Scientist: The target is a cupin type-2 domain-containing protein from Salipiger bermudensis.

Target sequence: MTDSPLALTWADWATKPETWNGTVEGHRLGTGISVMFYTTNEVGAGPGFHTHPYDEIFVIREGCAHFTVGDQEITAQKGDMLRAPAGVWHKFHNLGPGRLETTDLHLAPEITVTWPDQGDET

Starting minibinder: NRRIRRLQRLLAQMIARAQQKIKRAADSGDKEQVEKLEKLKAILQQAAELVEKLQAKGMSEEQIVRKVNQFFDRNLDDDLFYLMQSLLPH

The predicted pose of the binder on its target:
Amino acid sequence: MTDSPLALTWADWATKPETWNGTVEGHRLGTGISVMFYTTNEVGAGPGFHTHPYDEIFVIREGCAHFTVGDQEITAQKGDMLRAPAGVWHKFHNLGPGRLETTDLHLAPEITVTWPDQGDET
Amino acid sequence: NRRIRRLQRLLAQMIARAQQKIKRAADSGDKEQVEKLEKLKAILQQAAELVEKLQAKGMSEEQIVRKVNQFFDRNLDDDLFYLMQSLLPH
């Protein structure tokens, strides 16, 4: 039996009430895109270099972040959208001074990751 | 039970990442970071054990996820919560 709801509320996916943090893999919605909702209050916080075998799209919901995508560096702010292509190493961090919130679209029904074997950037 | 297997895989990945960061922090002499990461790793291990226990009792996916979220809410202060987020593949 398929269990692919048409909608999920904030309360359905958030790890803490009213916090922009959670993960919904595409299988849960019956679709080919997975979503991570990310927040941090800490200036400088963010994931180190990693890559996915699919494209990832970031939408900045709140705050400002610095992204490194391959050999490009991009400052993104609220409302901006950017792409980390399949196989391309990327990282980002909260530039502050306030909270960063992003919506991270992984273009696959399951989230997978490759971290560096050596030289972890975080 | 796909959702639970993925939760277990995610927890295992975070534990492995925390261990890598512990080694790097220890190598650089950052005792405060080692202490925080060791605490986080222990909490993640306890969460993984909780998932296995609840699954063995036949609890539903939704009940297990809710129990794990409650466990994290009780055991992670804000600093540890944000540190845990740095272990996720964004």

All structures and changes in binding here are computed predictions, unconfirmed by measurement.

What does R17E+L87E do in the binder?

Colleague: It is predicted to bind worse. Helix 1 has a charge reversed and helix 4 trades a hydrophobic side chain for an acid, but neither version has a reliable placement on the target, so contacts cannot explain why.

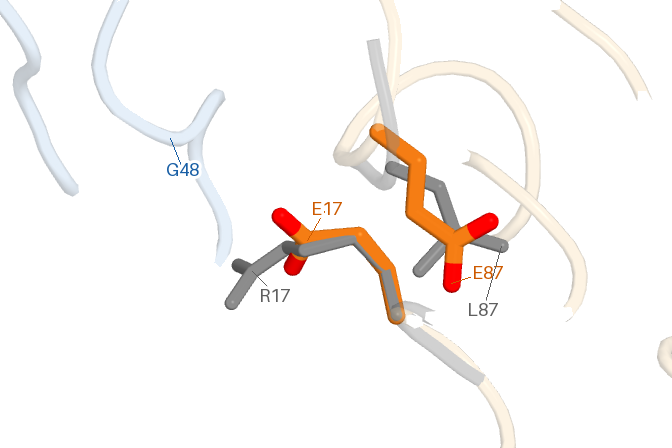
R17E+L87E near target G48, with the old binder overlaid on the new pose, old side chains gray, new ones orange and the target blue. The close-ups each come from a single predicted structure, whose polar contacts are dashed; a bond that most other predictions lack is treated as absent in the text.

Scientist: What about R9K+Y82H+P89D?

Colleague: Predicted binding is reduced, so the starting design remains the parent sequence. These substitutions fall in helix 1, helix 4 and a loop, and the binder's placement stays too uncertain to interpret.

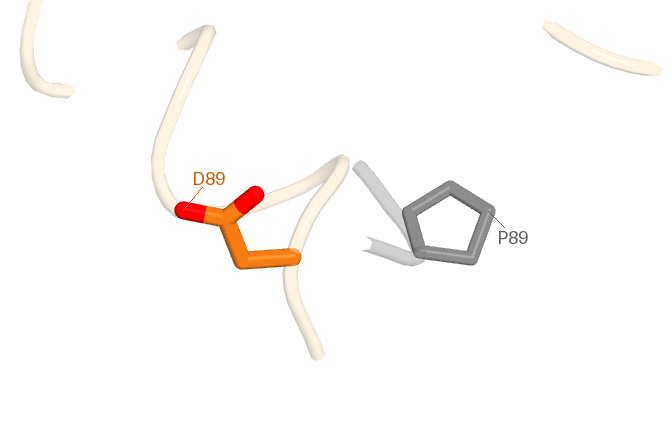
P89D, with the old binder overlaid on the new pose and no target residue close enough to show.

Scientist: And Q20H alone?

Colleague: It is predicted to bind better and becomes the parent sequence. The binder now has a credible placement, with this helix 1 histidine resting against target Q118 and hydrogen bonding to its backbone. A ring that does both may help locate the helix.

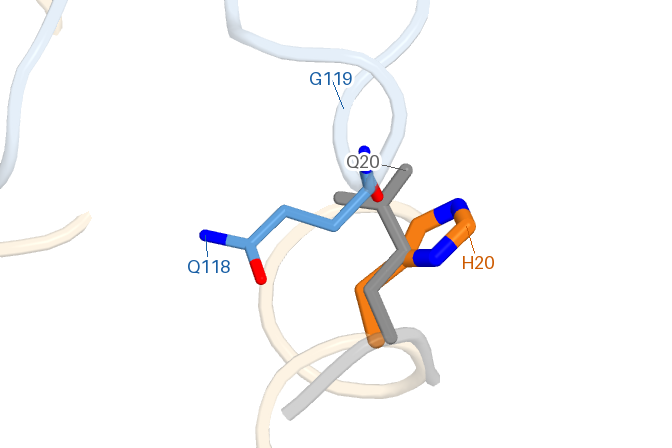
Q20H beside target Q118 and G119.

Scientist: How does Q13E+D79T+F81Y compare with that?

Colleague: Predicted binding is essentially unchanged, and the parent sequence stays. Binder position 13 still grazes target V113, and T79 now brushes target E42. In helix 4, F81 lies against target T15, K16 and N21; tyrosine adds hydrogen bonds to T15 and N21 without an evident net benefit.

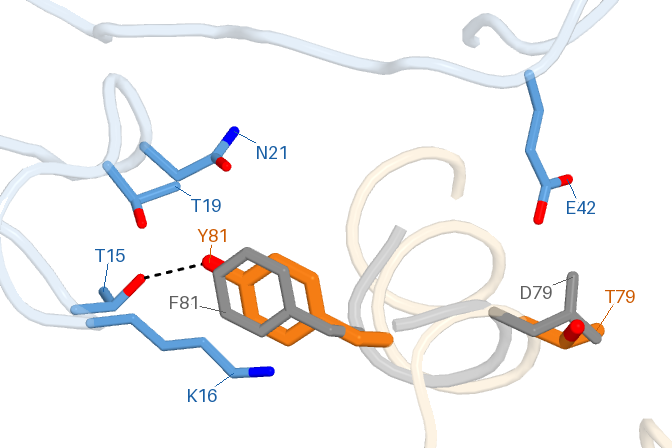
F81Y+D79T with target T15, K16, N21 and E42.

Scientist: What happens with D73N?

Colleague: Predicted binding is greatly reduced. In helix 3, D73 only skims target K16, yet with the neutral amide the binder has no dependable placement. So slight a contact does not explain so large a loss.

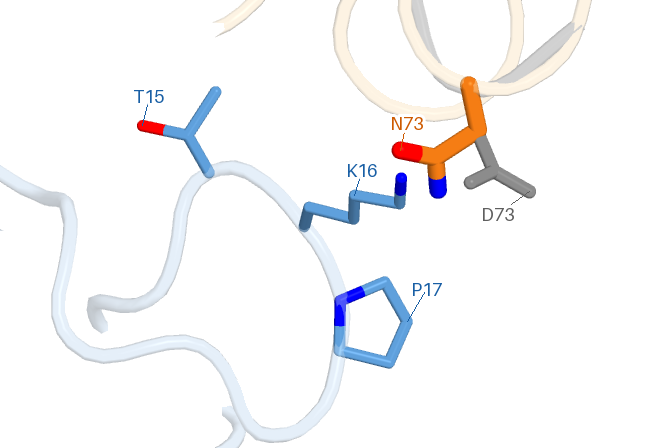
D73N overlaid on the earlier pose, near target T15, K16 and P17.

Scientist: And D73E+H90R?

Colleague: That pair is predicted to bind far worse, and the placement becomes uncertain. The binder's terminal H90 nestles among target M36, Y38, P47 and F92, with hydrogen bonds to target H50, H90 and D104. A long, charged arginine may fit that pocket poorly, though this trial cannot separate the two substitutions.

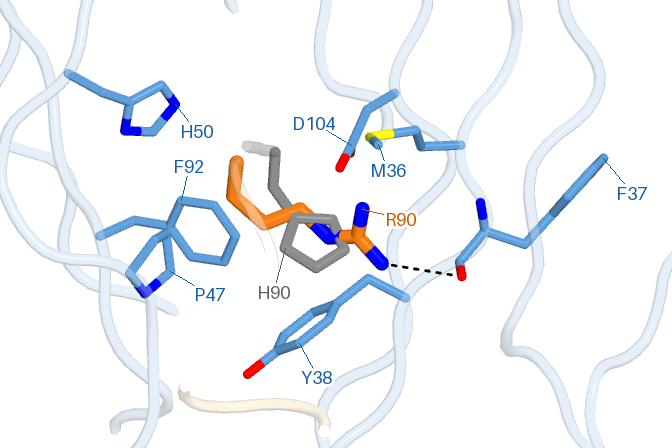
H90R among target M36, Y38, P47, H50, F92 and D104.

Scientist: What does D78I do?

Colleague: It is predicted to bind much worse. D78 in helix 4 forms a salt bridge with target K16, which isoleucine cannot make. Losing that charge pairing may be why the binder no longer docks convincingly.

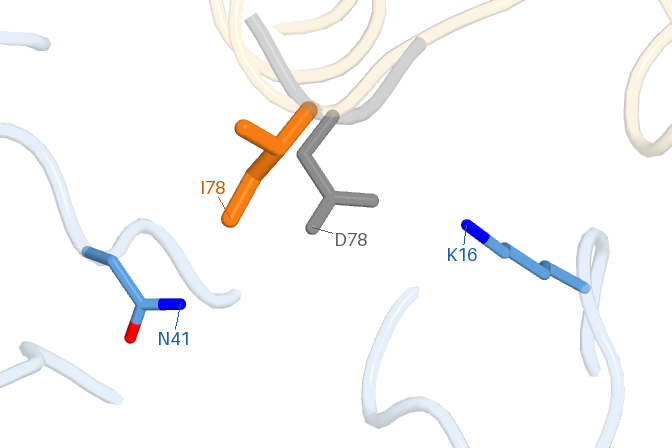
D78I overlaid on the earlier pose, near target K16 and N41.

Scientist: How about N69D+F72I?

Colleague: Predicted binding is reduced. In helix 3, N69 rests against target T15 and F72 grazes it, while neither replacement keeps a stable contact. That small patch may help support the interface.

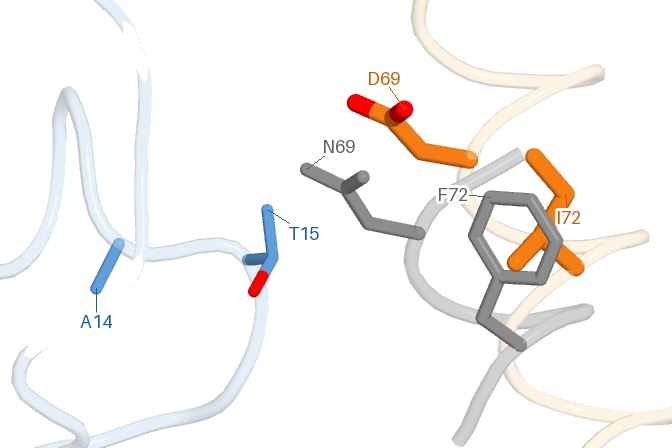
N69D+F72I beside target A14 and T15.

Scientist: What comes of Q13N+M14L?

Colleague: Predicted binding improves, and both helix 1 substitutions join the parent sequence. Position 13 gives up a faint touch on target V113, and position 14 has no lasting contact either way. Elsewhere, binder R2 gains packing against target E110 while binder Y82 loses target N41. The local contacts leave the gain unexplained.

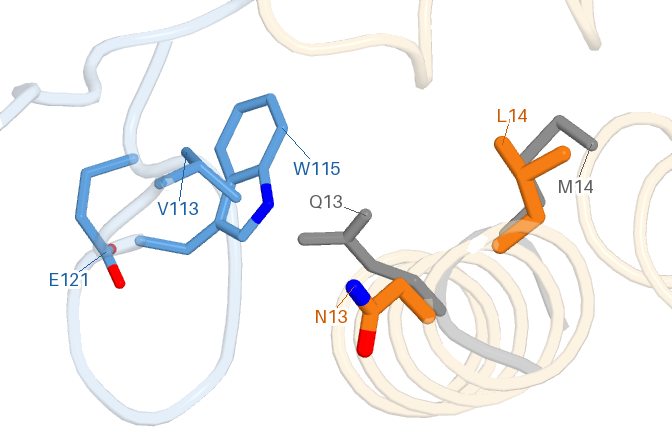
Q13N+M14L with target V113, W115 and E121.

Scientist: And R9K+Y82E?

Colleague: This pair is predicted to bind better and is carried forward. K9 just reaches target E121. Where Y82 lies against target T39 and T40, glutamate hydrogen bonds to T40 and the backbone of N41. Those bonds may outweigh repulsion from nearby target E42, though neither substitution is tested alone. The gain comes despite binder H90 losing its hydrogen bonds to target H90 and D104.

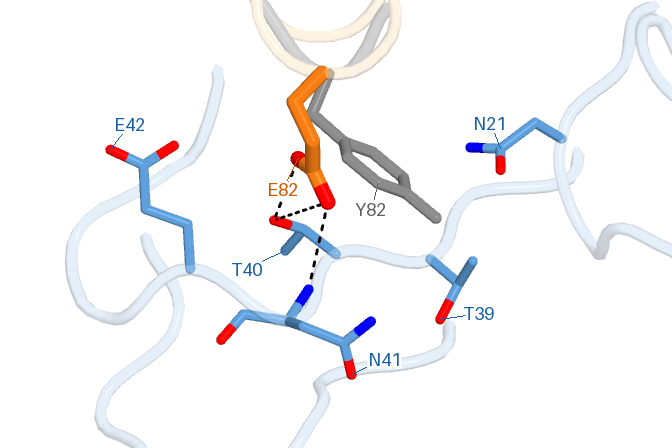
Y82E beside target T39, T40, N41 and E42.

Scientist: What does R2S+R6N+L88W give?

Colleague: It is predicted to bind worse. In helix 1, R2 forms a salt bridge with target E110, and R6 with target E25 and E110. The shorter, neutral replacements lose these, although N6 hydrogen bonds to E25. Binder D78 also loses its bridge to target K16. The lost charge pairs plausibly outweigh the gains, which include a hydrogen bond from loop residue W88 to target T23.

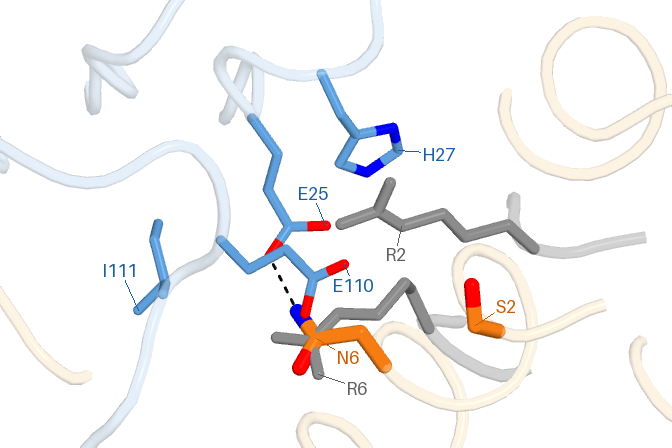
R6N+R2S with target E25, H27, E110 and I111.

Scientist: And R17V by itself?

Colleague: Predicted binding is reduced. Both side chains lie against target W115 from helix 1, but only arginine hydrogen bonds to target Q118. That suggests its reach and polar tip matter beyond the packing.

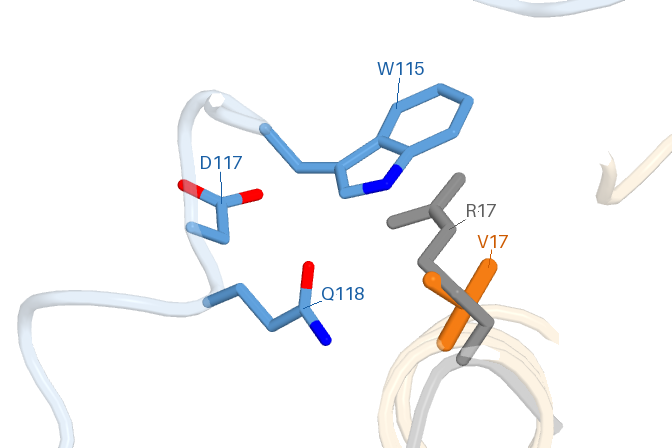
R17V near target W115, D117 and Q118.

Scientist: How does R2Y+R24E+A26E fare?

Colleague: Predicted binding is about the same, so the parent sequence stands. Y2 keeps the packing against target H27 and E110, with a hydrogen bond to E110 replacing the salt bridge. Further along helix 1, E24 loses the bridge to target D117, and position 26 stays out of contact. Binder R6 also loses its bridge to E110, so these charge pairs seem dispensable in this combination.

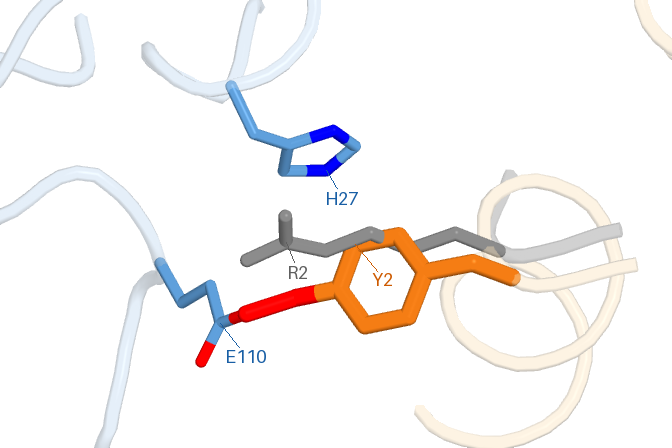
R2Y beside target H27 and E110.

Scientist: What about V65I+D73N, both in helix 3?

Colleague: There is little change in predicted binding, and neither is kept. Position 65 makes no regular contact, and N73 skims target K16 and P17 as aspartate does. The earlier damage from D73N therefore seems to depend on the surrounding sequence.

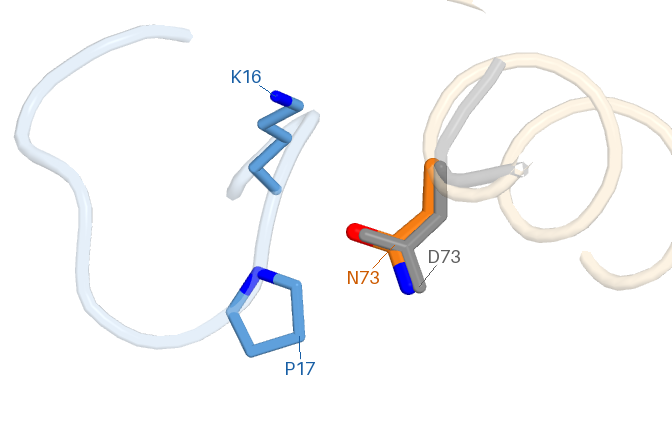
D73N near target K16 and P17.

Scientist: And R3E+D73E?

Colleague: It is predicted to bind about as well as the parent sequence, which stays. In helix 1, E3 keeps the packing against target R28 while removing a meeting of positive charges, and E73 settles against target P17. Both look helpful, yet together they bring no clear gain.

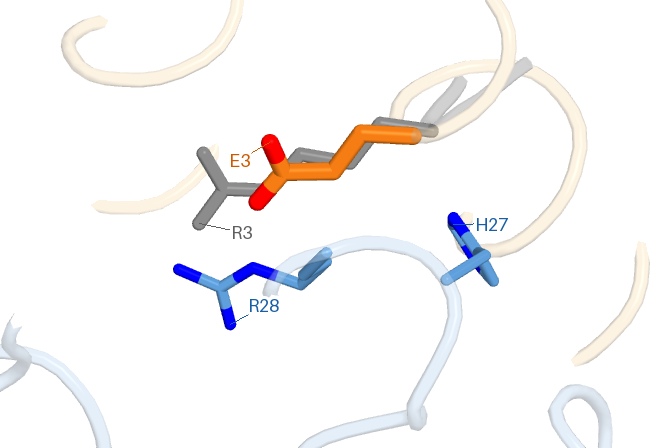
R3E beside target H27 and R28.

Scientist: What happens with R2N+H20Y+E82T?

Colleague: Predicted binding drops. N2 loses target H27 and E110. Y20 lies against target G119, giving up histidine's packing against D117 and Q118 and its hydrogen bond to D117. T82 touches target E42 but lacks glutamate's bonds to T40 and N41. Any of these losses could contribute, and binder H90 regaining its bonds to target H90 and D104 does not make up for them.

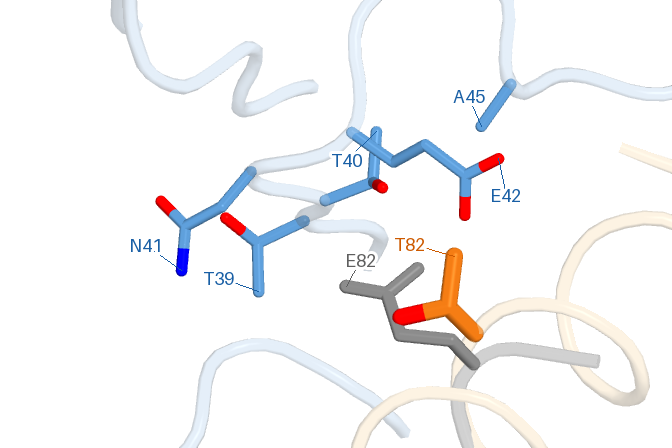
E82T with target T39, T40, N41, E42 and A45.

Scientist: And D73R+E82K?

Colleague: This variant is predicted to bind far worse. Neither reversed charge holds a target contact, and binder H90 slips away from target P47. Lysine might seem a good partner for target E42, but it cannot accept hydrogen bonds as glutamate can at T40 and N41. D73R may share the blame.

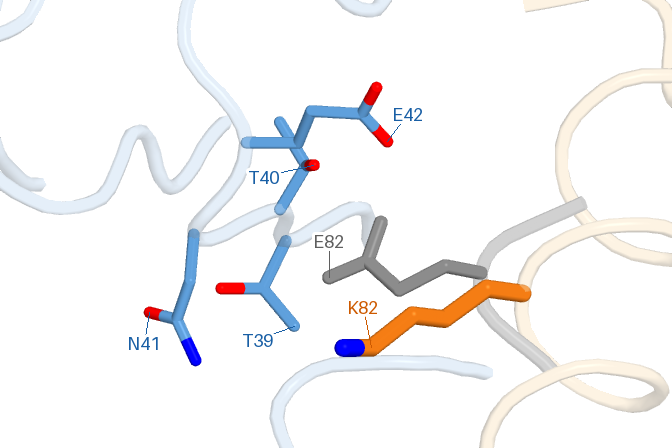
E82K near target T39, T40, N41 and E42.

Scientist: What does R3I+I43V+D73N do?

Colleague: Predicted binding is improved, and all three are kept. I3 rests against target R28 without arginine's repulsion. Position 43 in helix 2 stays off the interface, and N73 brushes target T15, K16 and P17. Binder R6, F72 and P89 gain packing against target H27, T15 and M36, respectively. Since R3E also removes the repulsion in a trial with no gain, charge relief alone may not explain this.

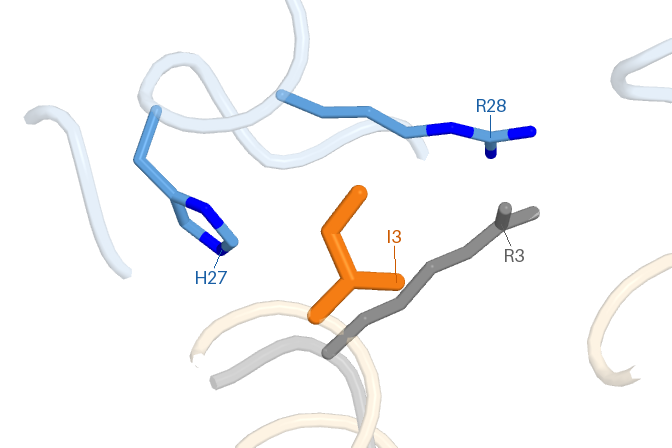
R3I beside target H27 and R28.

Scientist: Which design comes out best overall?

Colleague: That one, carrying R3I+R9K+Q13N+M14L+Q20H+I43V+D73N+Y82E. It is predicted to bind far better than the start, with a confidently modelled interface.

Final sequence: NRIIRRLQKLLANLIARAQHKIKRAADSGDKEQVEKLEKLKAVLQQAAELVEKLQAKGMSEEQIVRKVNQFFNRNLDDDLFELMQSLLPH

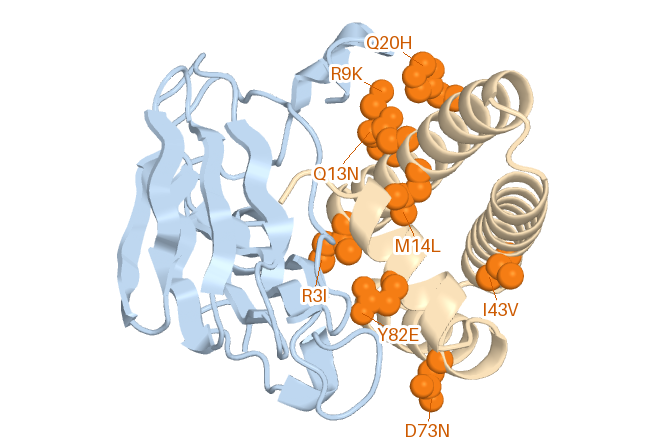
The final complex, with the target pale blue, the binder pale orange and side chains that differ from the start as orange spheres.

Scientist: So what does this target want from a binder?

Colleague: Along helix 1, the predictions favor long hydrogen bond donors facing target acids: R2 at E110, where tyrosine also seems tolerated, and R6 at E25 and E110. Uncharged I3 appears to suit target R28. Binder R17 and H20, each supported by a single substitution, combine packing with polar groups along target W115, D117 and Q118.

In helices 3 and 4, they favor N69, F72 and aromatic F81 around target T15, and a hydrogen bond acceptor with glutamate's reach at 82 for target T40 and N41. Binder D78 seems worth keeping, although its salt bridge is not among the final contacts. In the tail, hydrophobic L88 and P89 cover target M36, while binder H90 sits among target Y38, P47 and F92.

The predictions argue against valine at binder position 17 and isoleucine at 78. Less certainly, because the substitutions come in groups, they disfavor short neutral residues at 2 and 6, positive charges at 73 and 82, and arginine at 90.